The target is a DUF3558 domain-containing protein from Nakamurella, and the sequence used here may be just one domain of it. Its binding site is a face of beta strands, mixing hydrophobic and small polar side chains, bordered by loops.

Target sequence: MITAGAATALPATVGAWAGPSSSTGPGTIYTQGNSTVIVSFLAGSSFNGVAANVSEQQTSTAAGICGSTSVASNLTCYLRTADGVLNLSADAGDTPLPQLVNFADELTSTLGTT

The binder is a nanobody, starting from this sequence: QVQLQESGGGLVQPGGSLRLSCAASGSIESFFTVGWYRQDPGKGRELVALITNDDGTYYAGSVKGRFTISRDNAKNTVYLEMSSLKPEDTAVYYCNAKRLTPTFLLLTFWGQGTQVTVSS

Modelled complex:
């Protein structure tokens, strides 16, 4: 699982993905080419509680699971951390599931695991 | 449901300028991002520009310095100012808006598109 505290200061880049220099609201935006992923830290959340939202196209990652939800075109990953859950959200129209999975694993490697 | 309506497309000569508009049926301040994609027939959509709810911007390298994205919250409208247009900018341009639910699921809305054609 991802190290406690690692998700509180998300990196400016994740592999080839670049964060915009600013964002407001509940998440941090990363872009690569045509793809956009929004990362939110759910402090204290239970992985098993939120992972049930992934209903189809379930794909395991190093720290969690990705797939589609009940919301049309939504792709989501949930990554286990020692202090909560990272939520990665994307739209299938601009971000294919394989690219979201790759981002999830690159983010996990960048933040570190215990 | 949010509806997005693009306008401002048309035929223009190389080197010319156009302004695209994307009018939303609801408040654009509620969107996490609003942006423009473009697409040639038979190809995937290319992200052109996006603006965040705190006025952060991103531009594709192919348009940086020539295109400017902005928004007018009072009119619930996002603009793409295009200058120094080239034939390779010819495409259907789509407005895209993204909102996070309180449970952090992404809701995405697309417009119907507006054609931009750059030719002599």
């Amino acid at each position: 699982m991802i190290t406690a505290g690692a998700a509180t200061a998300l990196p400016a880049t994740v592999g080839a993905w670049a964060g915009p220099s600013s964002s407001t609201g509940p998440g941090t935006i990363y872009t690569q080419g045509n793809s956009t992923v929004i990362v939110s830290f759910l402090a204290g959340s239970s992985f098993n509680g939120v992972a049930a939202n992934v209903s189809e196209q379930q794909t395991s990652t190093a720290a969690g699971i990705c797939g589609s939800t009940s919301v049309a075109s939504n792709l989501t990953c949930y990554l286990r951390t020692a202090d909560g859950v990272l939520n990665l959200s994307a739209d299938a129209g601009d971000t294919p599931l394989p690219q979201l999975v790759n981002f999830a694993d690159e983010l996990t490697s960048t933040l570190g695991t215990t | 449901q949010v509806q997005l309506q693009e306008s401002g497309g048309g035929l223009v000569q190389p080197g010319g300028s156009l302004r695209l508009s994307c009018a939303a049926s609801g408040s654009i301040e509620s969107f996490f991002t609003v942006g423009w994609y473009r697409q040639d027939p038979g190809k995937g959509r290319e992200l052109v520009a996006l603006i965040t709810n705190d006025d952060g911007t991103y531009y594709a390298g192919s348009v940086k310095g020539r295109f400017t994205i902005s928004r007018d919250n009072a009119k619930n409208t996002v603009y793409l100012e295009m200058s120094s247009l080239k034939p390779e900018d010819t495409a259907v341009y789509y407005c895209n808006a993204k909102r996070l639910t309180p449970t952090f699921l992404l809701l995405t809305f697309w417009g119907q598109g507006t054609q931009v054609t750059v030719s002599s």

Both chains are numbered sequentially, not by an antibody scheme. All structures and binding effects described here come from computation, with nothing measured at the bench.

At the start, the binder's CDR3 lies across the strands, reaching target I38, S40, L42, S89 and D91. CDR1 covers target P26 and I29, CDR2 meets the target's loop at S22 and S23, and the framework touches target N34 and D94. Each variant makes one edit to the incumbent, the best design so far, and is compared with it.

T108S, in CDR3, is expected to help. Like threonine, serine hydrogen-bonds to and packs against target D91. Nearby, binder W110 gains a hydrogen bond to that aspartate, and a backbone hydrogen bond to target S89 passes from binder F104 to L106. Shedding a methyl group may let the loop settle better, and this variant becomes the incumbent.

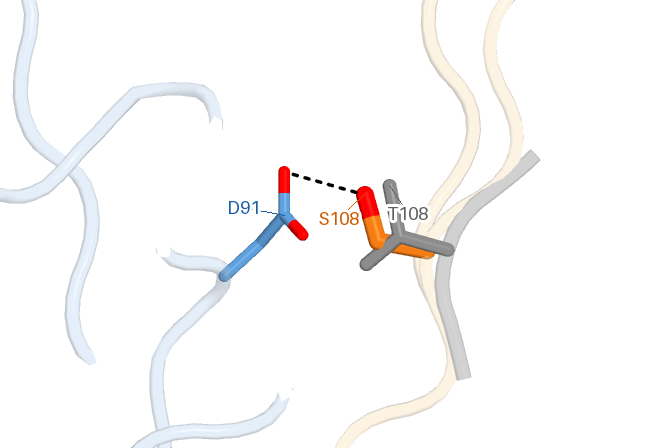
T108S beside target D91, with the old side chain gray, the new one orange and target residues blue. Each close-up shows one of several predicted models, with close polar atoms joined by dashes; a bond that most other predictions lack is treated as absent in the text.

L106I, also in CDR3, is predicted to diminish binding sharply. Leucine packs against target I38, S89, A90 and D91, while its backbone hydrogen-bonds to target N74 and S89. Isoleucine retains only the S89 packing and the N74 bond, and the bonds from binder F104 to target N87 and binder W110 to target D91 also disappear. The two side chains are isomers, so the likely problem is shape: isoleucine branches closer to the backbone. Leucine stays.

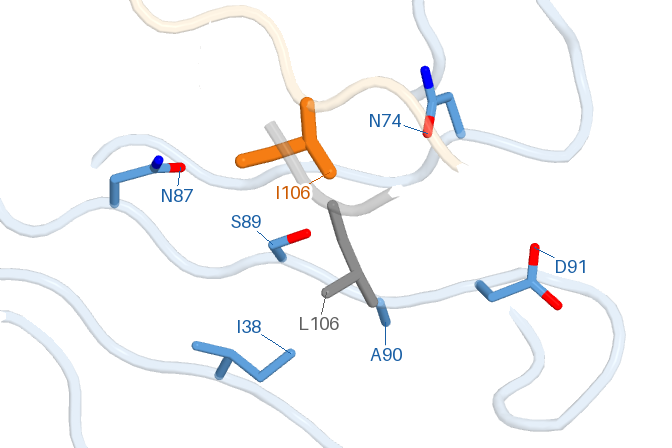
L106I among target I38, N74, S89, A90 and D91.

For Y58F, in CDR2, the prediction is essentially unchanged. Tyrosine only grazes target G33, and phenylalanine only grazes target T31, so the hydroxyl seems to contribute little. The incumbent stands.

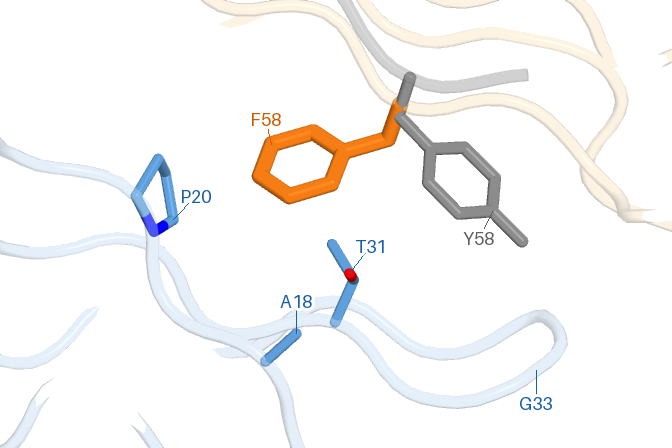
Y58F with target P20, T31 and G33.

F104Y is likewise expected to make little difference. Either CDR3 ring packs against target P26, S40 and L42, with the backbone hydrogen-bonded to target N87. The added hydroxyl is accommodated but finds no partner, and phenylalanine is kept.

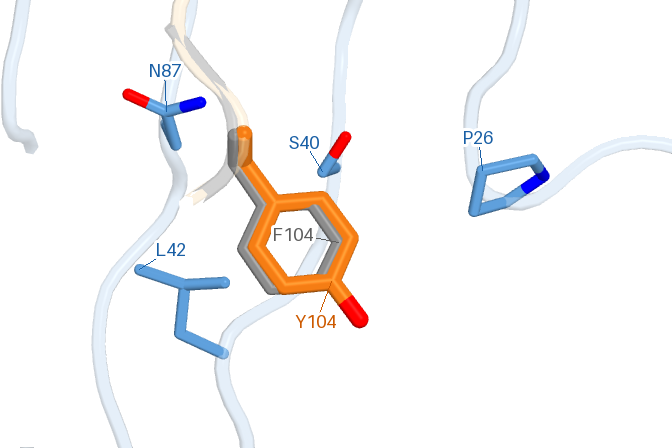
F104Y with target P26, S40, L42 and N87.

L100T is expected to hurt badly. This CDR3 leucine spans target P26 and I38, whereas the shorter, more polar threonine reaches only P26. Losing hydrophobic cover over I38 is the probable cost, and the edit is dropped.

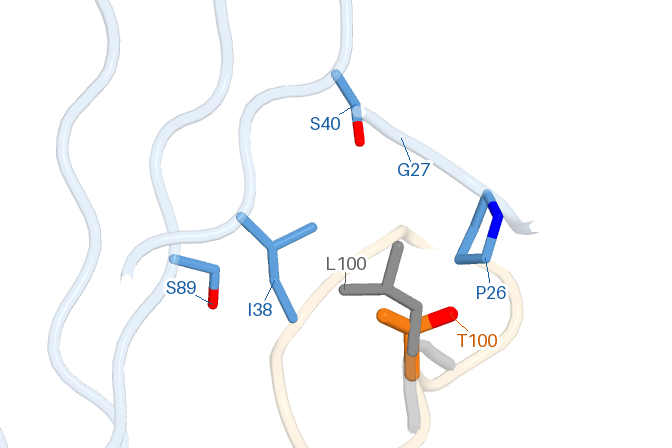
L100T near target P26 and I38.

With T103S, predicted binding holds steady. Both residues merely brush target N87, so this CDR3 methyl group appears to have little role at the interface. Threonine remains.

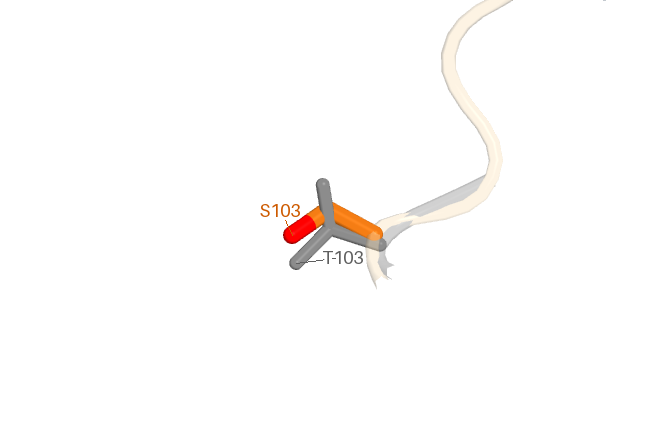
T103S, with no target residue close enough to be drawn.

L106A is predicted to diminish binding severely. No reliable bound arrangement emerges, so there are no new contacts to compare. Alanine presumably cannot fill the space leucine occupies between target I38 and the S89 to D91 stretch. Together with the isoleucine result, this suggests that both size and shape matter, and leucine is retained.

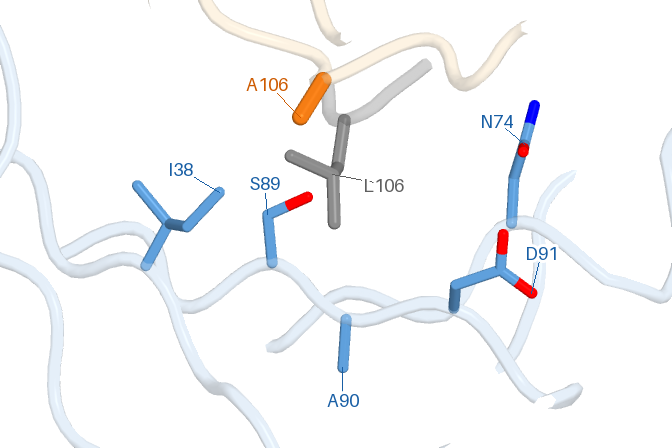
L106A with target I38, N74, S89, A90 and D91.

L105A, next door, is expected to hurt. Alanine still packs against target V71, as leucine does, but the backbone hydrogen bond to target S89 moves from binder L106 back to F104. The larger side chain may help hold CDR3 in place against the strands, and it stays.

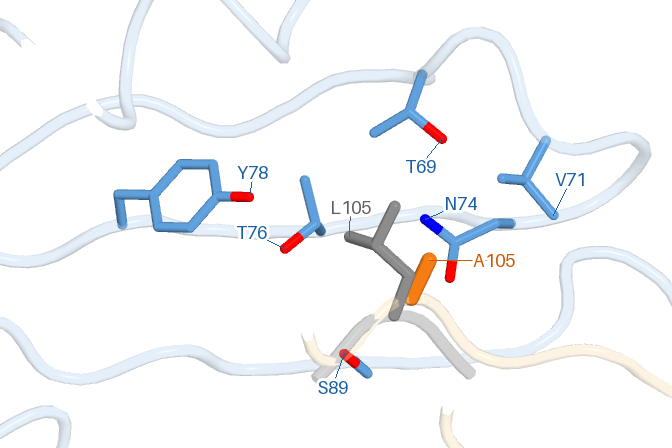
L105A with target T69, V71, T76 and S89.

D54G leaves predicted binding about where it was. In the incumbent, this CDR2 aspartate only skims the target's loop from S21 to T24, and glycine skims most of the same stretch. Binder F32 loses its packing on target P26 without evident cost. The edit is not adopted.

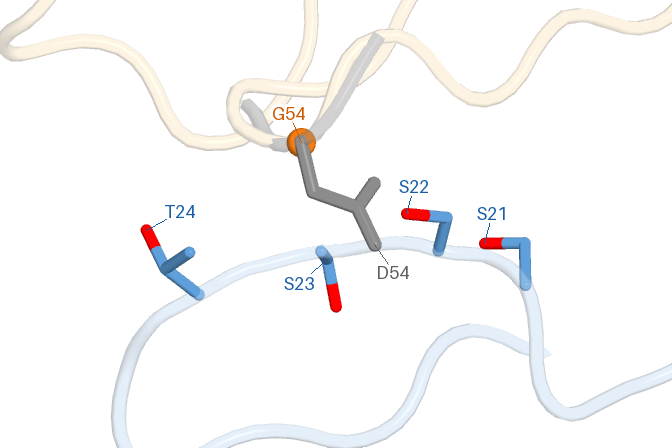
D54G beside target S21, S22, S23 and T24.

F104G is predicted to diminish binding. Glycine preserves the backbone hydrogen bond to target N87 and adds one to S89, but all the ring's packing on target P26, S40 and L42 is gone. Binder L106 also loses its hold on target I38 and its bond to S89, although binder L105 picks up target T69. Since tyrosine is tolerated here, the ring's broad surface is probably what counts. Phenylalanine stays.

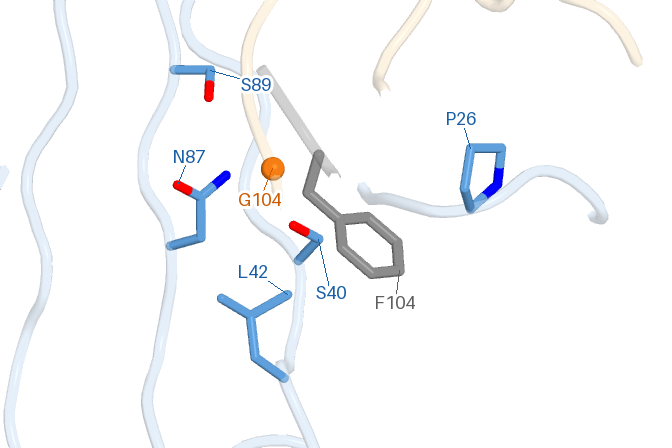
F104G with target P26, S40, L42, N87 and S89.

F32I, in CDR1, is predicted to boost binding substantially. Phenylalanine spreads over target G25, P26, G27, I29 and I38, while isoleucine keeps only I29 and I38. Elsewhere, binder Y58 now packs on target P20 and binder L105 on target T76. A compact aliphatic group may suit the target's isoleucines and let the whole binder seat better, even though the residue itself touches less. This variant becomes the incumbent.

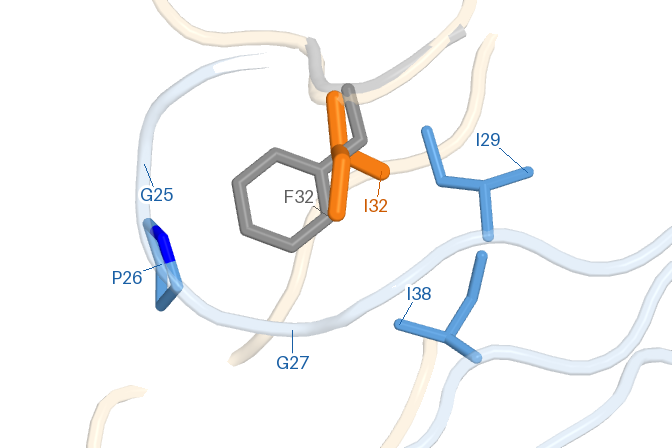
F32I with target G25, P26, G27, I29 and I38.

Y58K has no appreciable predicted effect. Tyrosine's packing on target P20 gives way to lysine's hydrogen bonds with target T31 and the A18 backbone, plus packing on T31. Binder D54 also stops packing on target T24. The gains and losses seem to cancel, so tyrosine remains.

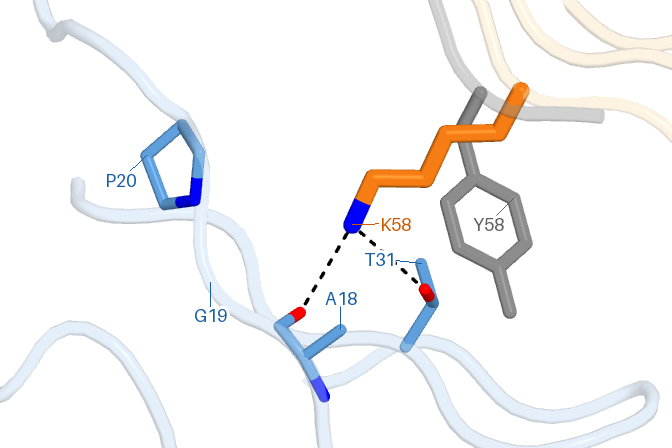
Y58K with target A18, P20 and T31.

L50F, in CDR2, is expected to help. Leucine hardly reaches target T31 and T36, but phenylalanine packs against target P20, I29 and T31. Binder T33 gives up target I29, and binder L105 gains target T69. The larger ring plausibly fills a gap over this largely nonpolar patch, and the edit joins the incumbent.

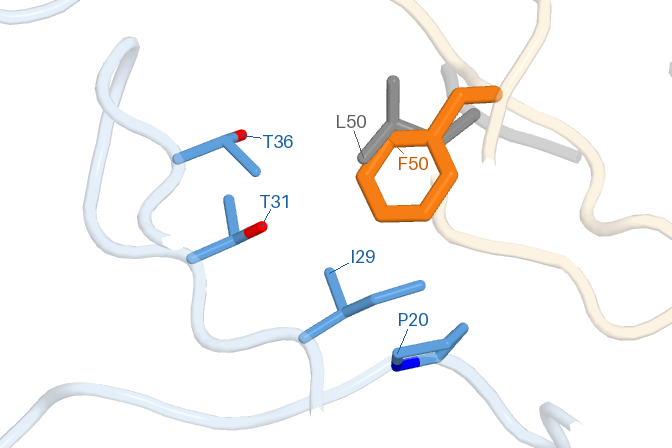
L50F with target P20, I29, T31 and T36.

D55W is expected neither to help nor to hurt. The CDR2 aspartate makes only glancing contact with target S22, and tryptophan forms no lasting contact at all. Bulk apparently adds nothing where it has no surface to meet, and the incumbent is unchanged.

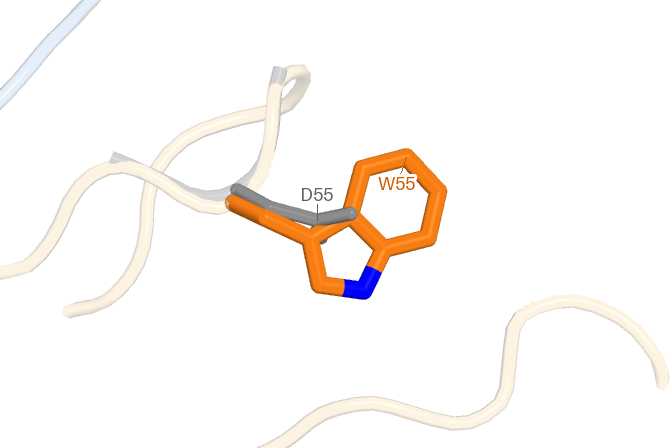
D55W, with no target residue near enough to appear.

Predicted binding is also much the same with N53R. The CDR2 asparagine hydrogen-bonds to both the side chain and the backbone of target T24. Arginine keeps only the backbone bond, while binder K98 gains packing on target T36. The side-chain bond looks dispensable, but with no advantage to the swap, asparagine stays.

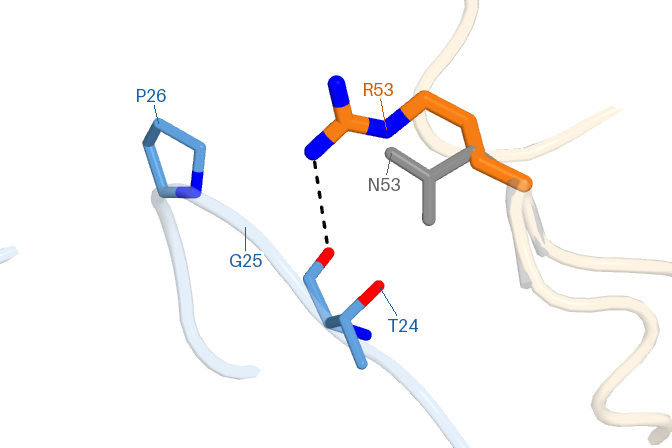
N53R beside target T24, G25 and P26.

S108P is expected to hurt. Proline still packs against target D91 but, with neither a hydroxyl nor a backbone NH, cannot hydrogen-bond to it. Binder F104 trades its backbone bond to target N87 for packing, and binder Y58 and L105 release target P20 and T76, respectively. New contacts from binder Y37 to target N34 and binder T52 to target I29 do not make up for this. The missing bond and a stiffer backbone may both contribute, and serine is kept.

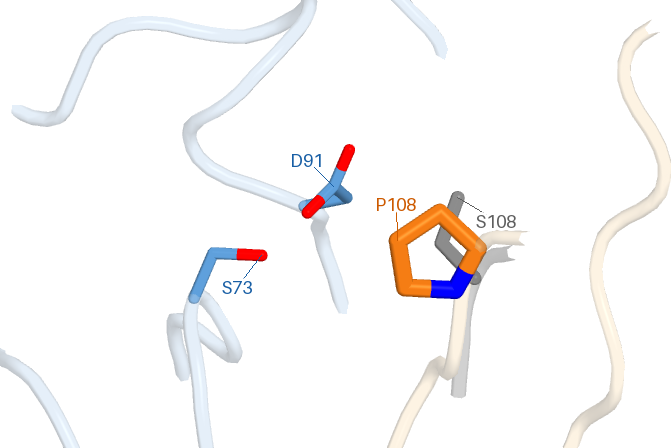
S108P with target S73 and D91.

Y58L is predicted to leave binding roughly level. Leucine packs on target P20 and T31, just as tyrosine does in the incumbent, so an aromatic ring seems unnecessary here. The edit is not carried forward.

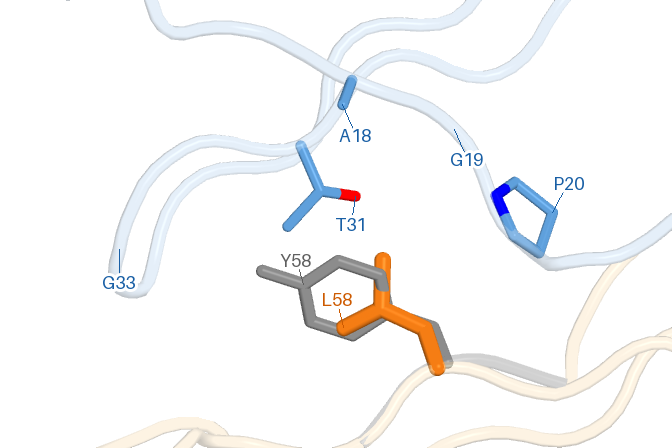
Y58L with target P20 and T31.

The best design overall is F32I + L50F + T108S. It is predicted to bind far better than the starting nanobody, and its interface is modelled with confidence.

Final sequence: QVQLQESGGGLVQPGGSLRLSCAASGSIESFITVGWYRQDPGKGRELVAFITNDDGTYYAGSVKGRFTISRDNAKNTVYLEMSSLKPEDTAVYYCNAKRLTPTFLLLSFWGQGTQVTVSS

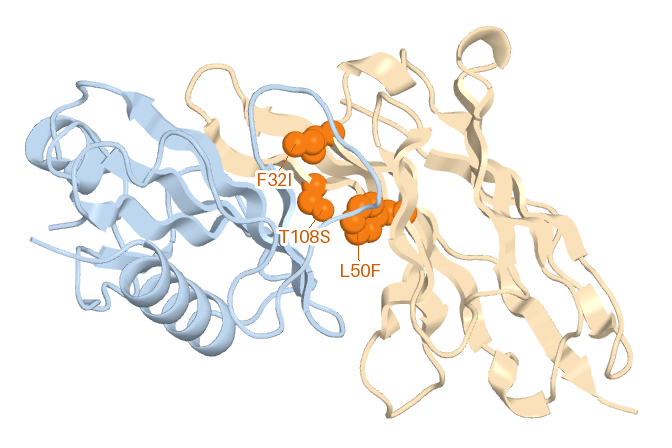
The whole final complex, with the target pale blue, the binder pale orange and the side chains changed by F32I + L50F + T108S as orange spheres.

The predictions favor a binder that covers the target's strands with well-fitted hydrophobic side chains. In CDR3, that means leucine at 106 against target I38, S89 and A90, leucine at 100 spanning target P26 and I38, leucine at 105 by target V71, and an aromatic ring at 104 over target S40 and L42. On the adjoining patch, they favor isoleucine at binder 32 against target I29 and I38, and phenylalanine at binder 50 over target P20, I29 and T31.

Among polar contacts, a small hydrogen-bond donor is preferred at binder 108, facing target D91. The final model also has CDR3 backbone bonds to target N74, N87 and S89, framework backbone bonds to target N34, and a hydrogen bond from binder Y37 and a salt bridge from binder K98 to target D94, though those two side chains are never varied. Binder positions 53, 54, 55, 58 and 103 tolerate the edits tried, with no clear gain. The changes to avoid are shrinking binder 100, 104, 105 or 106, branching close to the backbone at 106, and placing proline at 108.